# A minibinder against bacterial holo-[acyl-carrier-protein] synthase

Target sequence: MIVGLGTDIVEVERIRRLVRSEAFLRKVFTEGERRYCDGKADPALSYAARFAAKEAVAKALGTGFGEHCALLDVEVVRSESGVPGVALSGAAAGRAHVMGIADWLLSLSHTDGMAIATALAQSRTVS

Starting binder sequence: SSKAMVARLFRKIEARLRSGELLTEDDDDNIMFFIFLMQKYLDITPEEERRLEELYEEFEEAKDRGDEERKREIIIRILELGRRIMARQ

The predicted pose of the binder on its target:
Amino acid sequence: MIVGLGTDIVEVERIRRLVRSEAFLRKVFTEGERRYCDGKADPALSYAARFAAKEAVAKALGTGFGEHCALLDVEVVRSESGVPGVALSGAAAGRAHVMGIADWLLSLSHTDGMAIATALAQSRTVS
Amino acid sequence: SSKAMVARLFRKIEARLRSGELLTEDDDDNIMFFIFLMQKYLDITPEEERRLEELYEEFEEAKDRGDEERKREIIIRILELGRRIMARQ
């Protein structure tokens, strides 16, 4: 059952100017996210998509960023096949547990100037 | 809400200025991030958007020169504008 949905869009250039700082990157993005994005030809595109993804997840939890969902609580992960996903920790994981969330679907896209993410939270369902 | 994150960062920056201590790179990052958060999460006018972009550029230039007095002047203006924007939300 779908129990949360969020989408977000962010300007790539606003992210690009912030990610020049290694200290900023460590505040917002996990080590796994930084390793992935820094390996890309234009890291800012991947960072922007991940910022949008974190916000999309926070919206799907119904919290936004704050006491119940920190930026670092949300990690965009990838399977071996390259499919993006969500890993939660901290307060965000607690919120997801209360909501009965078992799984996430995540979709990312971008143009040269904009990045978009959509996150869908699913409750436990035995099929 | 993510507006709560904007307000929390405002208070953190305000406290850092009030301390009188030398600003760190972490403080500089928080200022630039605060502008981004206002632009993303608050309802702002086109004129406020333009002013925030000007302040961002002025701050970045002062940071690159190591001009600590100028940085503090710009931070005060960012907080004044931020306070007005947040009060109107």

All structures and binding outcomes here are predictions, with no experimental measurement behind them.

## The aromatic patch and its charged borders

Step 1 introduces F33L/K40L/Y56L, and the variant ranks far worse than the starting design. In helix 2 of the binder, F33 originally rests against target F24, F51 and L71, whereas leucine only grazes target V28. Binder K40 gives up a salt bridge to target D8 and a hydrogen bond to the backbone of target I9, and its replacement lies against target R14, L18 and F51. In helix 3, position 56 loses its hold on target R17.

The whole binder also shifts, shedding hydrogen bonds to target S21 and F65. The new hydrophobic contacts seem a poor trade for the ring packing and polar anchoring, though the loss cannot be assigned to one substitution. The starting sequence remains the working design.

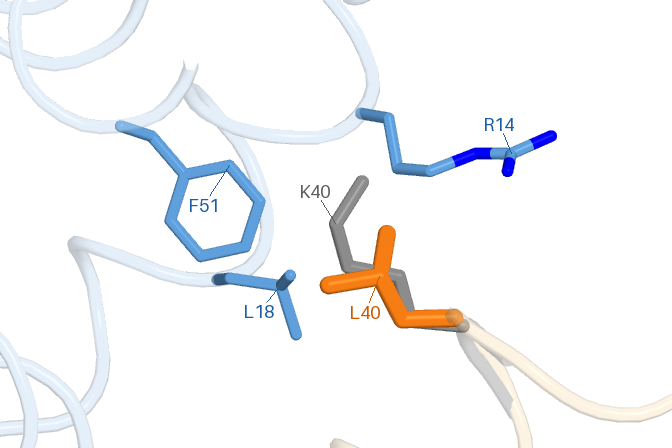
K40L near target R14, L18 and F51, with the old binder laid onto the new pose, the old side chain gray, the new one orange and target residues blue. Each close-up shows one of several predicted models, with close polar atoms joined by dashes; the description keeps to bonds found in a majority of the models.

With D26F/K40R/Y56W in step 2, computed binding falls sharply. The variant has no reliable placement on the target, so only the old contacts offer clues. Phenylalanine cannot keep the salt bridge from binder D26 to target K27. Arginine retains the charge of binder K40, but its broader tip may fit differently at target D8 and I9, and tryptophan brings extra bulk beside target R17. Any of these could contribute.

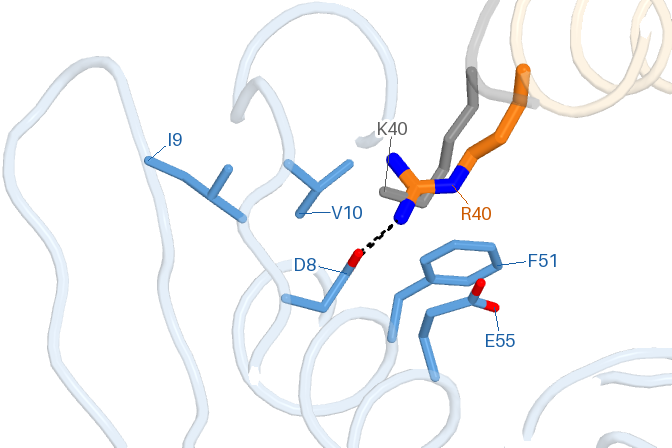
K40R with target D8, I9, V10, F51 and E55.

Step 3, Q39K/E53D/Y56F, is predicted to bind much more weakly, and its position is again uncertain. Binder Q39 lies against target R14, so a lysine there could bring two positive charges together. Binder E53 pairs with target R17, which a shorter aspartate may struggle to reach. Y56F keeps the ring beside that arginine but removes its hydroxyl. These effects are not separated, and the working design is unchanged.

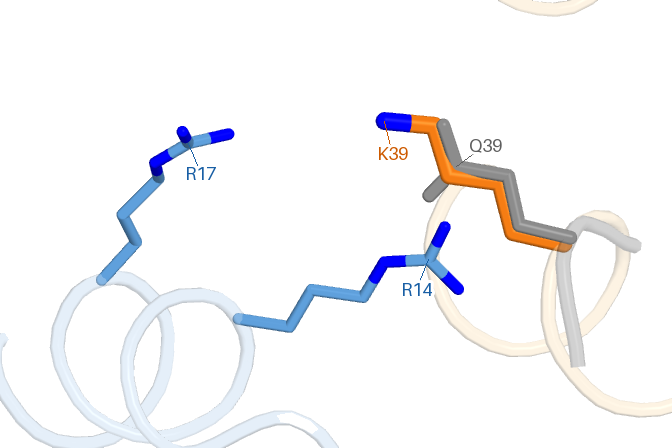
Q39K with target R14 and R17.

The predicted effect of S2I/D26I/F33W in step 4 is strongly negative. No dependable binding arrangement emerges. In the working design, binder S2 hydrogen bonds to target E55 and the backbone of target F65, while binder D26 pairs with target K27. Isoleucine side chains can do neither job. Tryptophan may also be too large for the space that binder F33 occupies among target F24, F51 and L71.

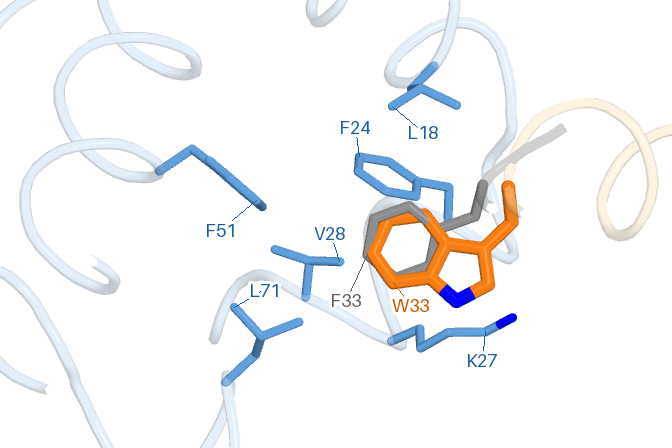
F33W with target L18, F24, K27, V28, F51 and L71.

## Around the target's K27 and R14

Step 5 makes N30D alone, and computed binding stays about level. The hydrogen bond from binder N30 to target K27 becomes a salt bridge, while binder K12 now sits near that same positive target residue. Repulsion might offset the new attraction, or a salt bridge may simply add little where a hydrogen bond already exists. The substitution is not kept.

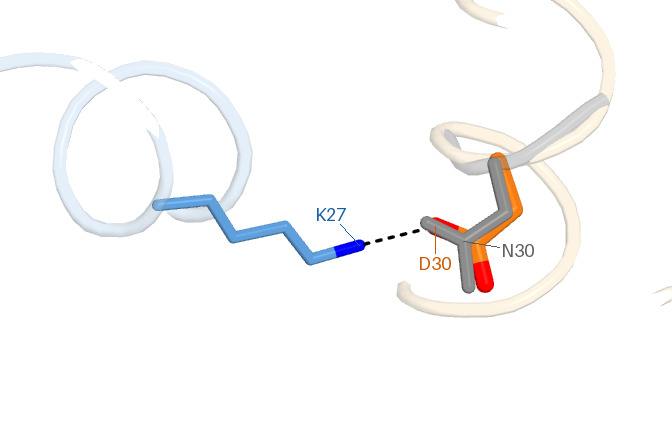
N30D with target K27.

In step 6, N30D/F33L/Y56K ranks far below the working design. The model cannot settle on a bound position. Since N30D alone is neutral, suspicion falls on the other two substitutions or on the combination. F33L takes a ring away from the target's hydrophobic patch, and Y56K replaces the ring against target R17 with a charge likely to repel it.

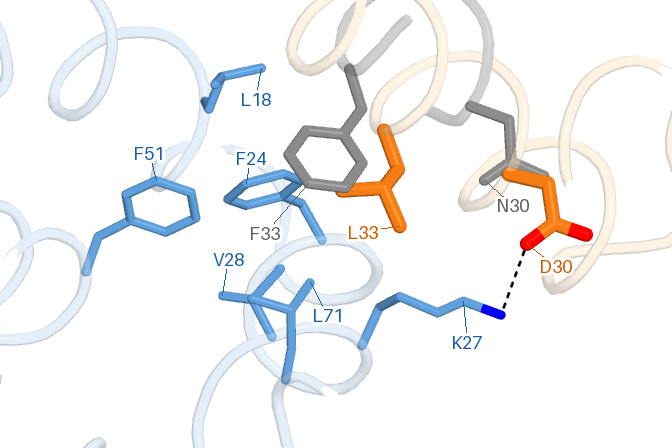
F33L and N30D with target L18, F24, K27, V28, F51 and L71.

Step 7 is E49D, and the variant is predicted to bind more tightly. This helix 3 position forms a salt bridge with target R14 both before and after the substitution. Aspartate is one methylene shorter and might hold the charge in place with less flexibility, but the contacts themselves do not explain the gain. E49D enters the working design.

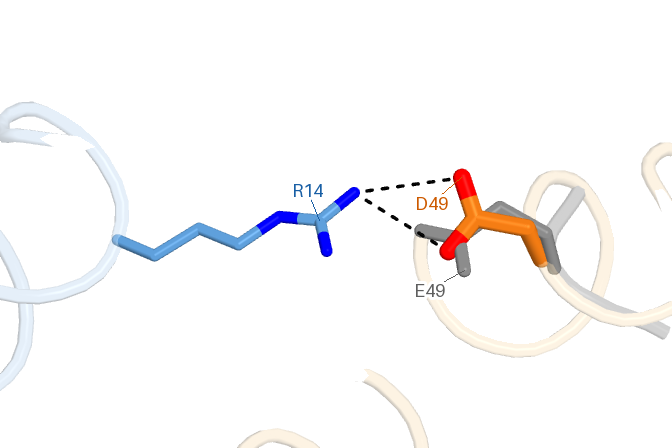
E49D with target R14.

Step 8 repeats N30D, now alongside D49, and the ranking is essentially unchanged. Once more, a hydrogen bond to target K27 turns into a salt bridge. This time no close approach by binder K12 appears, which makes repulsion a less convincing explanation for the flat result. Either an amide or an acid seems adequate here, and the working design keeps N30.

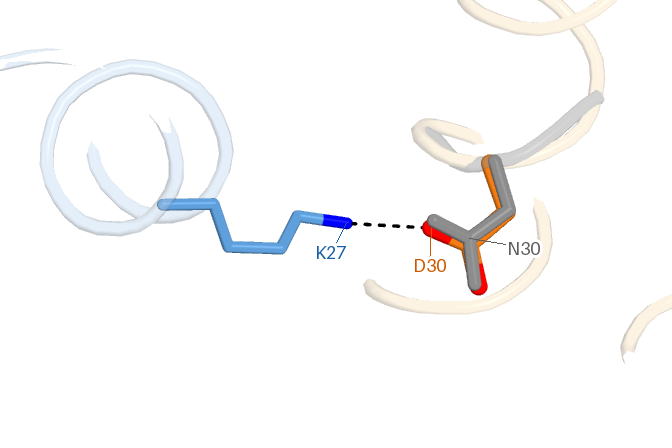
N30D with target K27.

## Along the binder's helix 2

Y41F, in step 9, has no clear effect on predicted binding. Binder Y41 lies against target E55 and hydrogen bonds to it. Phenylalanine loses that bond but contacts target F51 and F65 as well as E55. Nearby, binder F33 picks up target V28, while binder K40 slips off target F51. The added nonpolar packing plausibly balances what is lost, and the substitution is not adopted.

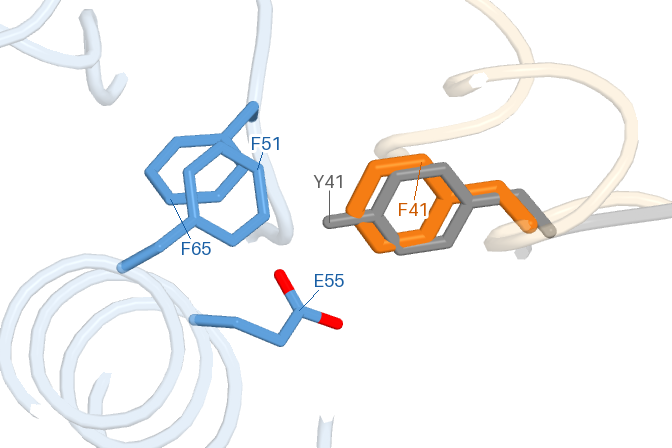
Y41F with target F51, E55 and F65.

Step 10 combines F33W/F36L/K40D, and computed binding goes down steeply. The variant cannot be placed with confidence. Binder F36 normally nestles among target V10, R14, I15, L18 and F51, a space that leucine may underfill, while tryptophan may crowd the neighboring patch. K40D puts an acid where lysine paired with target D8, which would turn attraction into repulsion in the old arrangement. The individual costs are unknown.

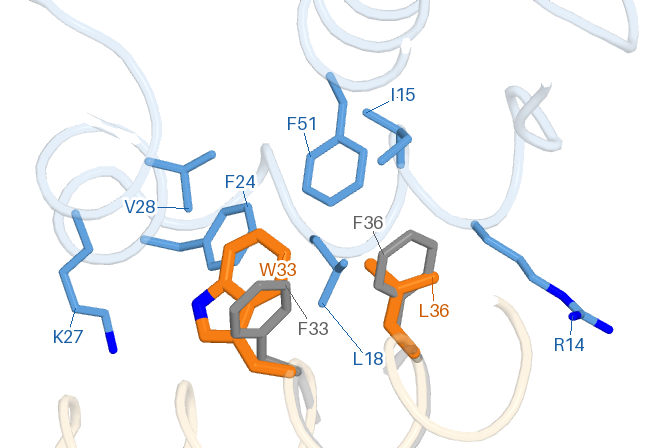
F33W and F36L, with the variant laid onto the earlier design's pose, among target R14, I15, L18, F24, K27, V28 and F51.

For F33Y/E53M/Y56K in step 11, the prediction is much weaker binding. Here too the bound structure is unresolved. Tyrosine would bring a hydroxyl into the nonpolar surroundings of binder F33. In the current working design, binder E53 forms salt bridges with both target R14 and R17, which methionine cannot do. Binder Y56 covers target R17 and L18, so lysine would add positive charge just as the neighboring acid disappears.

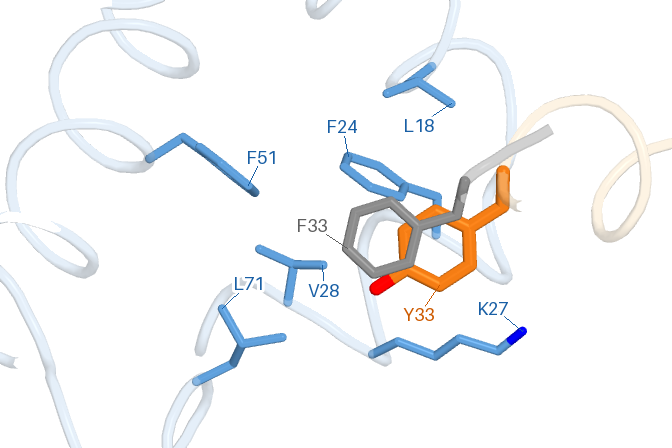
F33Y with target L18, F24, K27, V28, F51 and L71.

Step 12 tries D29N, which ranks about the same as the working design. Binder D29 hydrogen bonds to S21 in a target loop, whereas asparagine rests against target A23 and F24. This suggests that the charge and the hydrogen bond are dispensable when some packing takes their place. D29 stays for now.

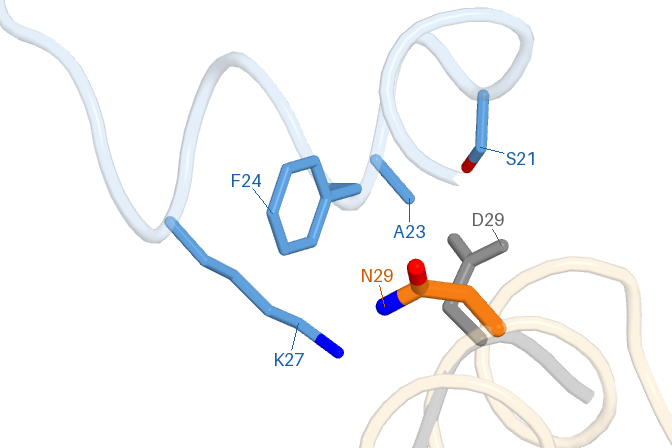
D29N with target S21, A23, F24 and K27.

Step 13 brings together D29A/N30D/Y41F, and computed binding goes up. Binder A29 gives up the hydrogen bond to target S21 and sits against target A23, F24 and K27. Binder D30 makes its salt bridge to target K27, with the like charge of binder K12 close by. Binder F41 meets target F51, E55 and F65. As in step 9, binder F33 gains target V28 and binder K40 loses contact with target F51.

A small, helix-favoring alanine may let helix 2 settle more snugly against the target. N30D and Y41F are each neutral alone, but D29A is never tested alone, so the gain belongs to the combination. All three join E49D in the working design.

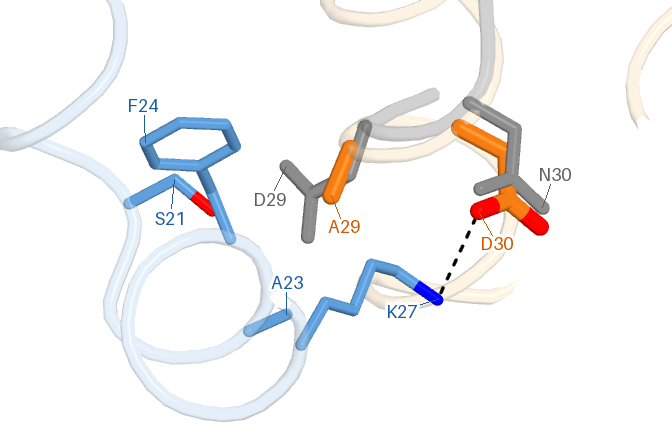
D29A and N30D with target S21, A23, F24 and K27.

## The binder's N-terminus and the target's F65 loop

With S2D in step 14, predicted binding hardly moves. Binder S2 hydrogen bonds to target E55 and the backbone of target F65, and also rests against F65. Aspartate keeps the backbone bond but places its negative charge near E55. Binder S1 gains a backbone-to-backbone hydrogen bond with F65, while binder M5 loses target L71 and binder F41 loses target F51. The extra bond may compensate for the repulsion and lost packing. Serine is retained.

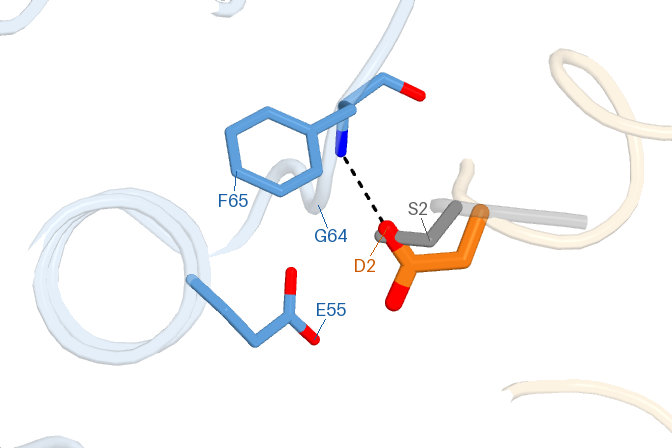
S2D with target E55, G64 and F65.

Step 15, S2D/M32H/E60D, also ranks level with the working design. Binder D2 again sits near target E55, and the backbones of binder S1 and D2 both bond to target F65. Binder position 32 only brushes target L18, whether it is methionine or histidine. Shortening binder E60 loses its salt bridge to target R20, and contacts from binder F41 to target F51 and binder Y56 to target L18 also lapse. The R20 pairing appears nonessential in this setting. None of the substitutions is carried forward.

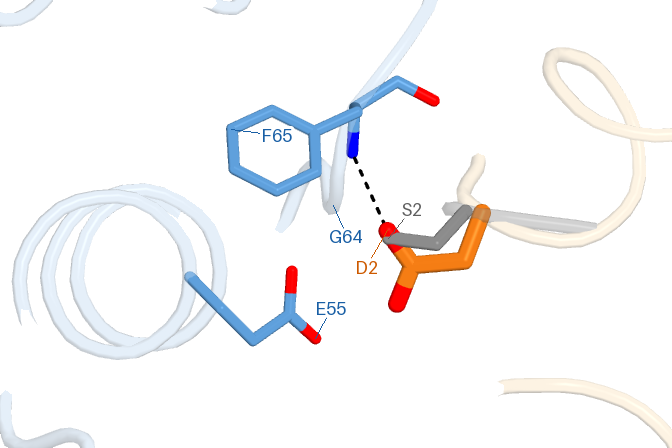
S2D with target E55, G64 and F65.

The predicted effect of S2D/V6T/I75L in step 16 is roughly neutral. Binder D2 repeats its pattern of a like charge near target E55 and a hydrogen bond to the target F65 backbone, which binder S1 also engages. Binder K40 takes over contact with target F51 from binder F41. Position 6 in helix 1 and position 75 in helix 4 make no lasting target contact before or after, consistent with their tolerating these mild changes. The working design stands.

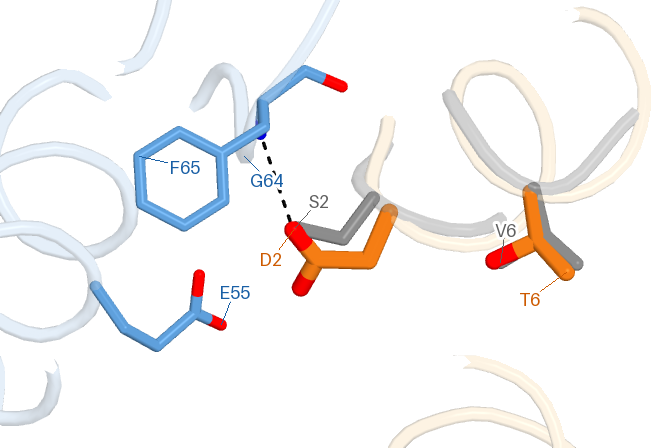
S2D and V6T with target E55, G64 and F65.

## The interface as a whole

The best design is the one from step 13, carrying D29A/N30D/Y41F/E49D. It ranks far better than the start, and its interface is modelled with confidence.

Final binder sequence: SSKAMVARLFRKIEARLRSGELLTEDDDADIMFFIFLMQKFLDITPEEDRRLEELYEEFEEAKDRGDEERKREIIIRILELGRRIMARQ

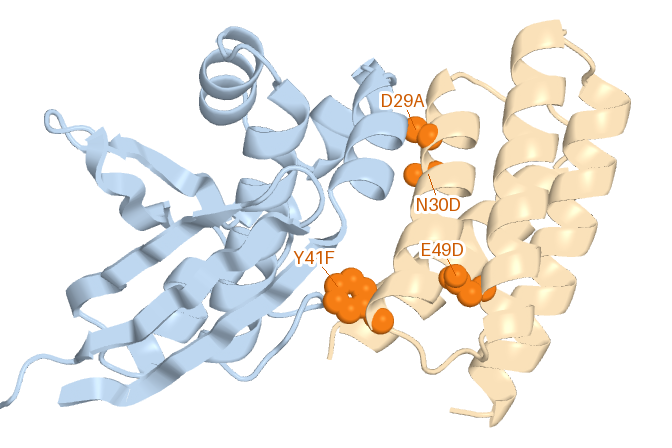
The final complex, with the target pale blue, the binder pale orange and side chains that differ from the start shown as orange spheres.

The predictions favor a binder whose helix 2 lays phenylalanines into the target's hydrophobic surface: F33 against target F24, V28, F51 and L71, and F36 against target V10, R14, I15, L18 and F51. Binder M5 and F41 extend this packing to target F65, although tyrosine serves about as well at position 41. Alanine at binder position 29, together with D30 and F41, suits the surface around target A23 and F24.

Around that core, the favored designs match the target's charges. Binder D26 and D30 face target K27, D49 and E53 face target R14 and R17, and K40 pairs with target D8 while bonding to the I9 backbone. Aspartate ranks above glutamate at binder position 49, and Y56 supplies a ring against target R17 and L18. The binder's N-terminus hydrogen bonds to the target loop at T63 and F65, accepting serine or aspartate at position 2, while positions 6, 32, 60 and 75 tolerate the changes tried.

The predictions argue against combinations that resize the central rings, strip the charge from binder D26, K40 or E53, or put lysine beside the target's arginines. Every variant altering binder F33, K40 or Y56 ranks far worse, but each carries several substitutions, so these are positions to treat cautiously, with their separate contributions still unknown.